Side-chain replacements in a minibinder against RelE

The target is the addiction module toxin RelE from Rhodospirillales.

Target sequence: MQVVATRRYDRQARKLLTAEERARAELEIAAAPEAWPVIPGTGGARKARAGRGGRGKSGGARIIYFAMTARGLLILLYAYAKGKKENLSDAEKKELREIVKAIQAQG

Starting binder: MKKEKVRIYASVGPGGKPKSYDVFVSDPKDPKAAFEEAKKQVLEDPSLSSEEKEAIIIAGLLFFLQ

All structures and changes in binding described here are computed predictions, and none has been checked by experiment.

Step 1 is K39S/I58D. The binder's K39, in helix 1, hydrogen-bonds to target Q106, and its I58, in helix 2, rests against target I75. Grafting this pair onto the starting design loosens its predicted grip. The variant cannot be placed reliably on the target, so its contacts are unknown. Putting a carboxylate against a hydrophobic patch is probably costly, though shortening residue 39 may also matter.

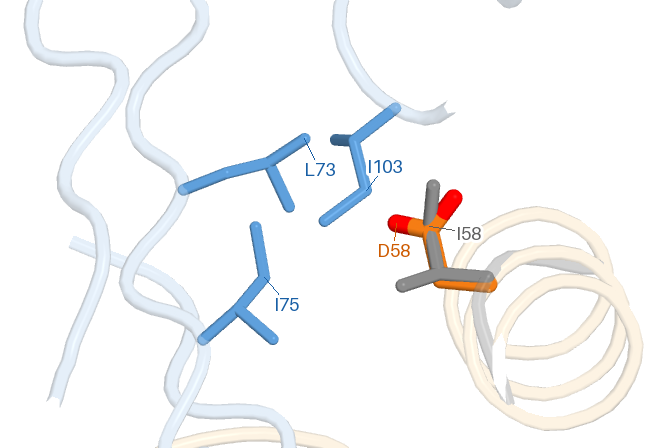
I58D overlaid on the earlier pose near target L73, I75 and I103, with the old side chain gray, the new one orange and target residues blue. Throughout, dashed lines are the polar contacts of just the one model drawn; the discussion ignores those that don't recur across predictions.

Step 2 is A10L/P14F. Binder A10, in strand 1, grazes target A5, while loop residue P14 lies against target V3, E26 and L27. The computed verdict is neutral, so neither replacement is kept. L10 only brushes target V4 and A5, and F14 adds target A30 to the proline's partners. Helix 1 loses its contacts with target Q106, which may cancel any gain.

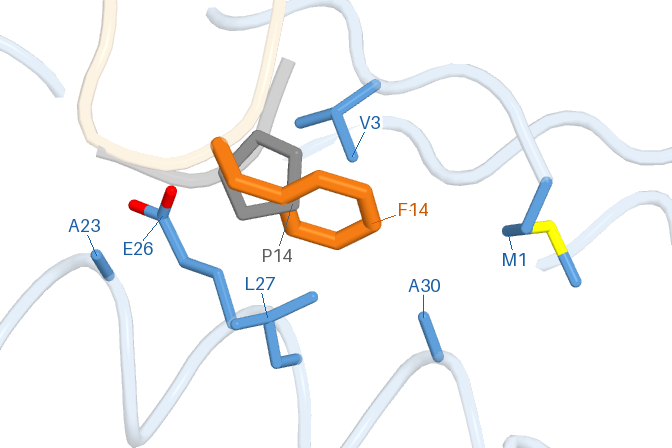
P14F beside target V3, E26, L27 and A30.

Step 3, I57E/I58M, changes neighbors in helix 2, where I57 just reaches target Q106 and I58 sits on target I75. The pair is predicted to hurt binding badly and is dropped. No dependable pose emerges. The helix may need branched hydrophobic side chains here, but the two effects cannot be separated.

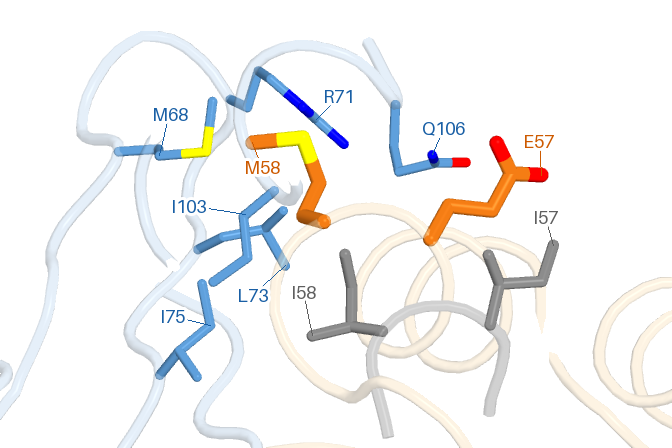
I57E/I58M overlaid on the earlier pose, near target L73, I75, I103 and Q106.

Step 4 is A10W alone, at the strand position that grazes target A5. This variant is expected to gain affinity and becomes the current lead. W10 touches target V4, A5 and D10 only lightly, while binder S11 gains a hydrogen bond to target R22. The large ring may help by adjusting how the strand sits, since its own contacts explain little.

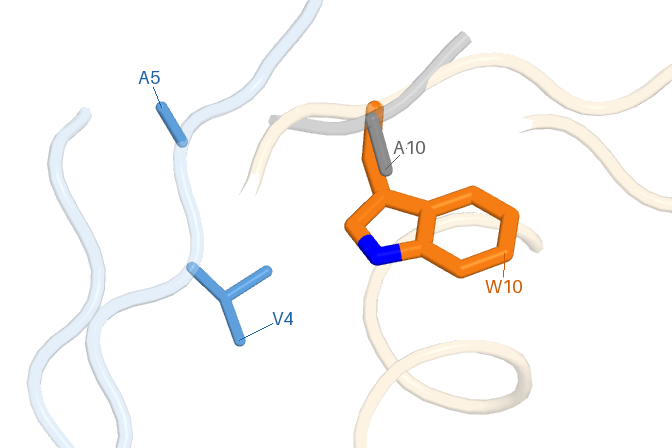
A10W next to target V4 and A5.

Step 5 is S11I/G15H. Binder S11 pairs backbone to backbone with target A5 and hydrogen-bonds to target D10 and R22, while the loop backbone at G15 bonds to target E26. Put simply, the binder is predicted to stick less tightly, and the current lead stands. I11 leans on target A5 and D10, and H15 skims target A23. The hydrogen bonds at both positions are gone, and nonpolar contact is probably a poor substitute on this charged surface.

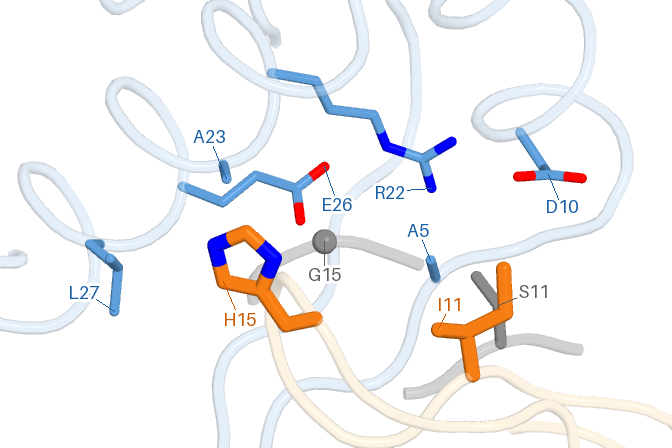
S11I/G15H with target A5, D10, R22, A23 and E26.

Step 6 is E52Q/E54F in helix 2. E52 has no lasting target contact, while E54 forms a salt bridge with target R71 and lies against target L73. Following these replacements, predicted binding is enhanced, and both are carried forward. Q52 just reaches target Q2, and F54 nestles among target M68, R71, L73, Q106 and G107. The binder also shifts: its S11 now pairs with target V3 instead of A5, its W10 hydrogen-bonds to target Q2, and its Y9 leaves target R7. An aromatic ring plausibly suits the methionine, the leucine and the arginine's aliphatic stem better than glutamate does, though E54F is not tested alone.

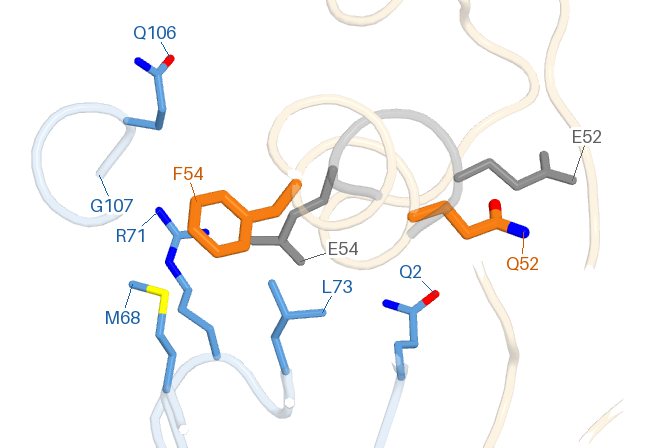
E52Q/E54F with target Q2, M68, R71, L73 and Q106.

Step 7 is F54W/A55N. Binder F54 occupies the patch around target M68 and L73, and the adjacent A55 rests on target Q2. Grafting these onto the current lead greatly loosens its modelled grip, so they are discarded. W54 keeps the same partners and N55 hydrogen-bonds to target Q2, but binder W10 loses its hold on that glutamine. The asparagine may compete with W10, or the larger ring may fit poorly.

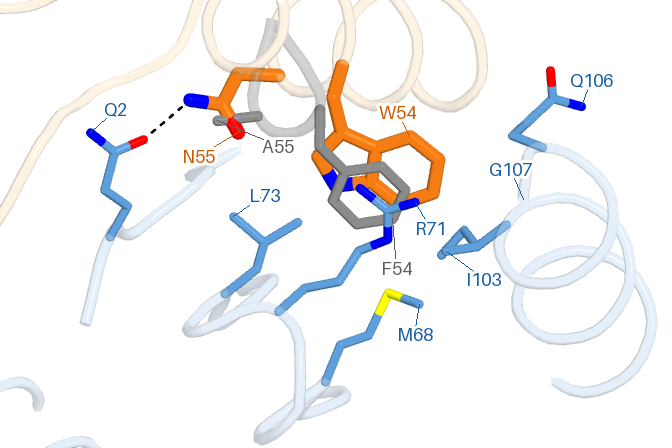
F54W/A55N with target Q2, M68, R71, L73 and Q106.

Step 8 is K39R, replacing the helix 1 lysine that hydrogen-bonds to target Q106. The predicted verdict is neutral, and lysine stays. Arginine makes the same bond, suggesting that either long donor can do the job.

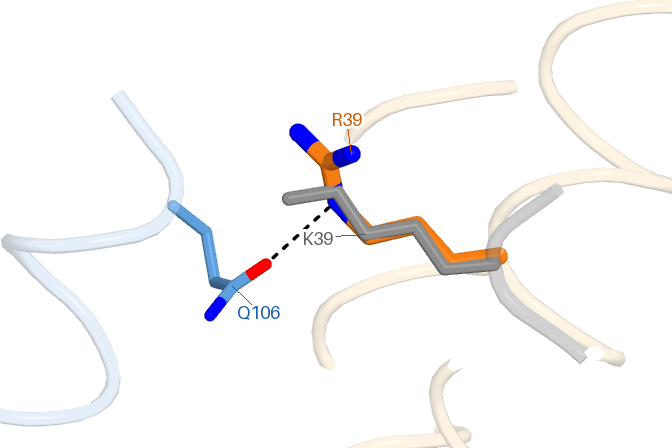
K39R beside target Q106.

Step 9 is S11K/P14A. Binder S11 pairs with the backbone of target V3, and P14 contacts target V3, E26, L27 and A30. The combination helps computed binding and becomes the current lead. K11 keeps the backbone pairing and adds a salt bridge to target E26, despite lying near the positive target R22. A14 still covers target E26 and L27. The salt bridge is an attractive explanation, but removing proline may also let the loop settle differently.

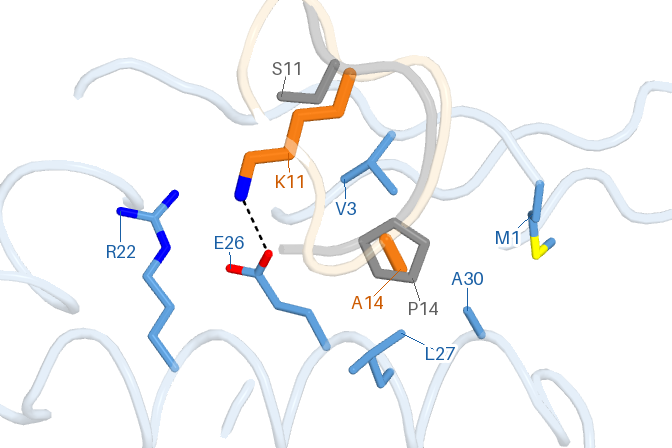
S11K/P14A with target V3, R22, E26 and L27.

Step 10 is V12E/G13E in the same loop, where V12 lightly touches target M1 and Q2, and G13 skims target M1 and V3. This variant is expected to gain affinity, and both replacements are kept. The glutamates themselves remain marginal contacts. Around them, binder A14 gains a backbone pairing with target M1, binder G15 bonds to target E26, and binder K11 settles against that glutamate, away from target R22. The benefit therefore looks indirect, perhaps coming through loop shape.

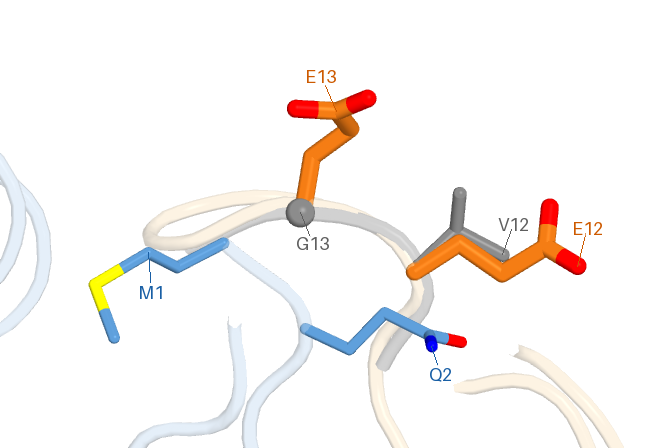
V12E/G13E near target M1 and Q2.

Step 11 is G60A, at a helix 2 position with no persistent target contact. In short, the binder is predicted to stick much as before, so glycine stays. Alanine makes no steady contact either, which probably explains the result, and binder L61 merely trades target I103 for Q106.

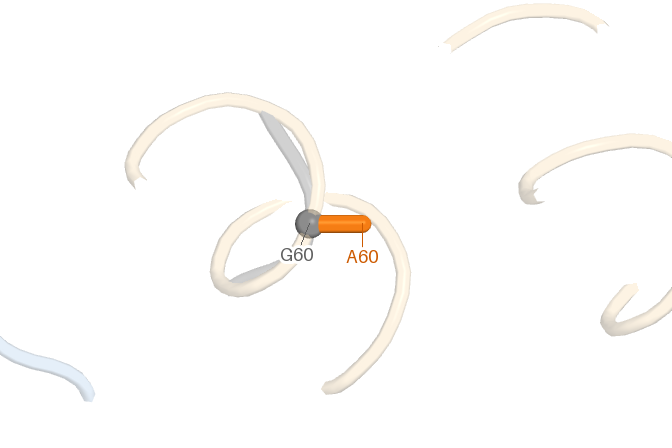
G60A, with no target residue close enough to draw.

Step 12 is E51A, at a helix 2 residue whose backbone hydrogen-bonds to target Q2. Following this replacement, computed binding is essentially unaltered, and the current lead is retained. Alanine preserves the bond, so the acidic side chain appears dispensable.

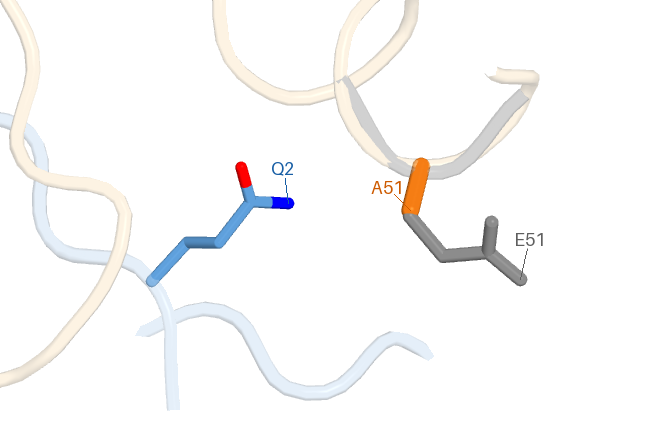
E51A beside target Q2.

Step 13 is K11N/E12W. Binder K11 pairs with target V3 and forms the salt bridge to target E26, while E12 brushes target M1 and Q2. Grafting the pair onto the current lead sharply loosens its predicted grip, and it is dropped. N11 hardly reaches target Q2 and V3, and W12 takes over the backbone pairing while lying across target V3, V4 and A5. The salt bridge disappears, as do the bonds from binder W10 to target Q2 and from binder A14 to target M1. The added packing apparently cannot repay those losses.

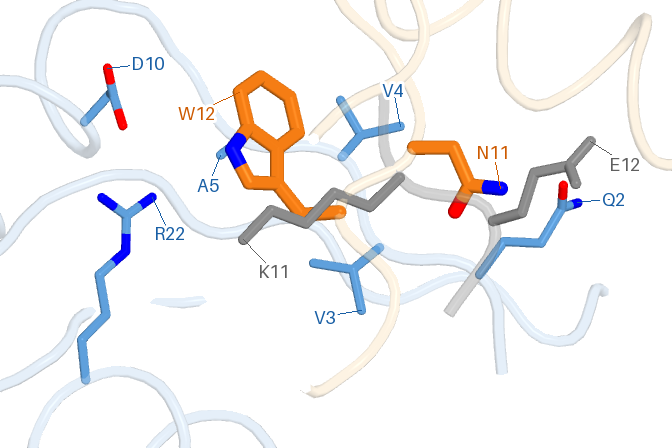
K11N/E12W near target Q2, V3, V4 and A5, with the old binder overlaid on the new pose.

Step 14 is F63M/Q66E at the binder's C-terminal end. F63 lies against target R7 and bonds to it through the backbone, and Q66 contacts target I99. The modelled verdict is neutral, so neither is adopted. M63 keeps the bond but loses the packing, while E66 rests on target R7 and hydrogen-bonds to the target backbone at R7 and R8. This looks like an even exchange.

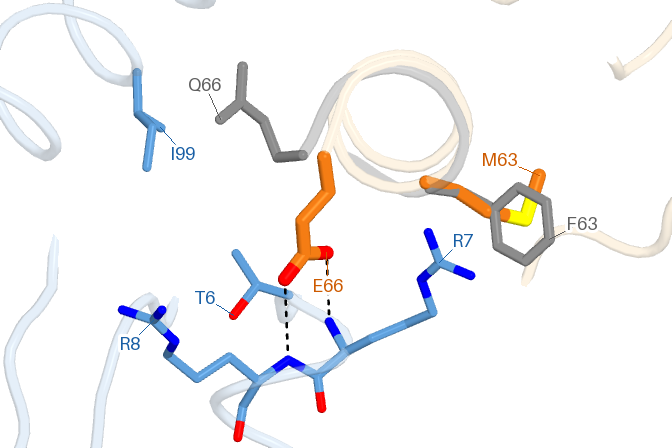
F63M/Q66E with target T6, R7, R8 and I99.

Step 15 is A14K/F35E. Binder A14 pairs with target M1 and sits on target E26 and L27, while F35, in helix 1, leans on target Q106. The pair severely hurts predicted binding and is set aside. K14 only grazes target L27, E35 only grazes target Q106, and binder G15 loses its bond to target E26. Both sites seem to prefer nonpolar side chains to charged ones, although either replacement could dominate.

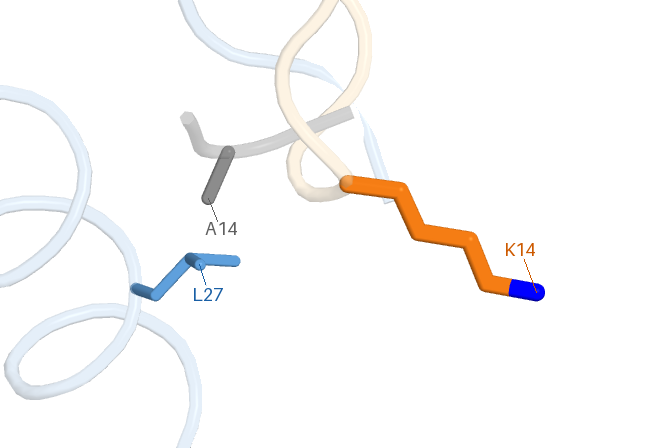
A14K near target L27, with the old binder overlaid on the new pose.

Step 16 is F35Y/A55N, replacing the residues that rest on target Q106 and Q2, respectively. This variant is expected to lose a great deal of affinity and is not kept. Each new side chain hydrogen-bonds to its glutamine, and N55 also meets target L73. However, binder E51 loses its backbone bond to target Q2, and binder K11 sits near target R22 again. A55N also features in the large loss at step 7, which suggests that this position needs a small residue, though it is never tested alone.

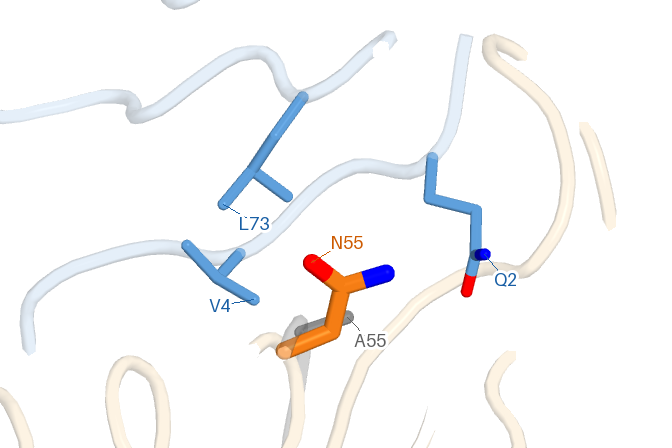
A55N with target Q2, V4 and L73.

The best design overall comes from step 10. It carries A10W/S11K/V12E/G13E/P14A/E52Q/E54F and is predicted to bind far better than the start, with a confidently modelled interface.

Final binder: MKKEKVRIYWKEEAGGKPKSYDVFVSDPKDPKAAFEEAKKQVLEDPSLSSEQKFAIIIAGLLFFLQ

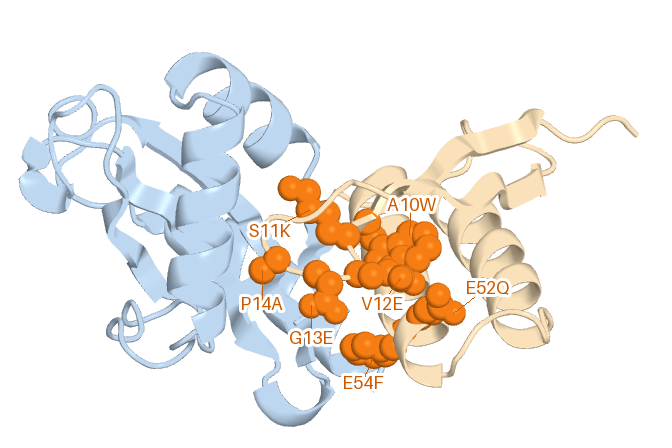
The whole final complex, with the target pale blue, the binder pale orange and side chains that differ from the start shown as orange spheres.

The predictions favor a binder whose strand and loop pair with the target's N-terminal backbone at M1 and V3. On the binder, that arrangement goes with tryptophan at 10 bonding to target Q2, lysine at 11 reaching target E26, a nonpolar residue such as alanine at 14, and glycine at 15. Glutamates at 12 and 13 appear to support it indirectly.

On helix 2, they favor phenylalanine at 54 against target M68, R71 and L73, a small side chain at 55, and isoleucine at 58 against target L73 and I103. Binder L61 and L62, never varied, extend this hydrophobic face. From helix 1, F35 and a long donor at 39 hold target Q106, while the replacements tried at binder positions 51, 60, 63 and 66 make little predicted difference.

The cautions all come from paired replacements, but the predictions argue against charge at binder positions 14, 35, 57 and 58, asparagine at 55, and anything that strips the polar contacts from position 11. A new hydrogen bond or a larger ring is not favored when it displaces the bonds already in place.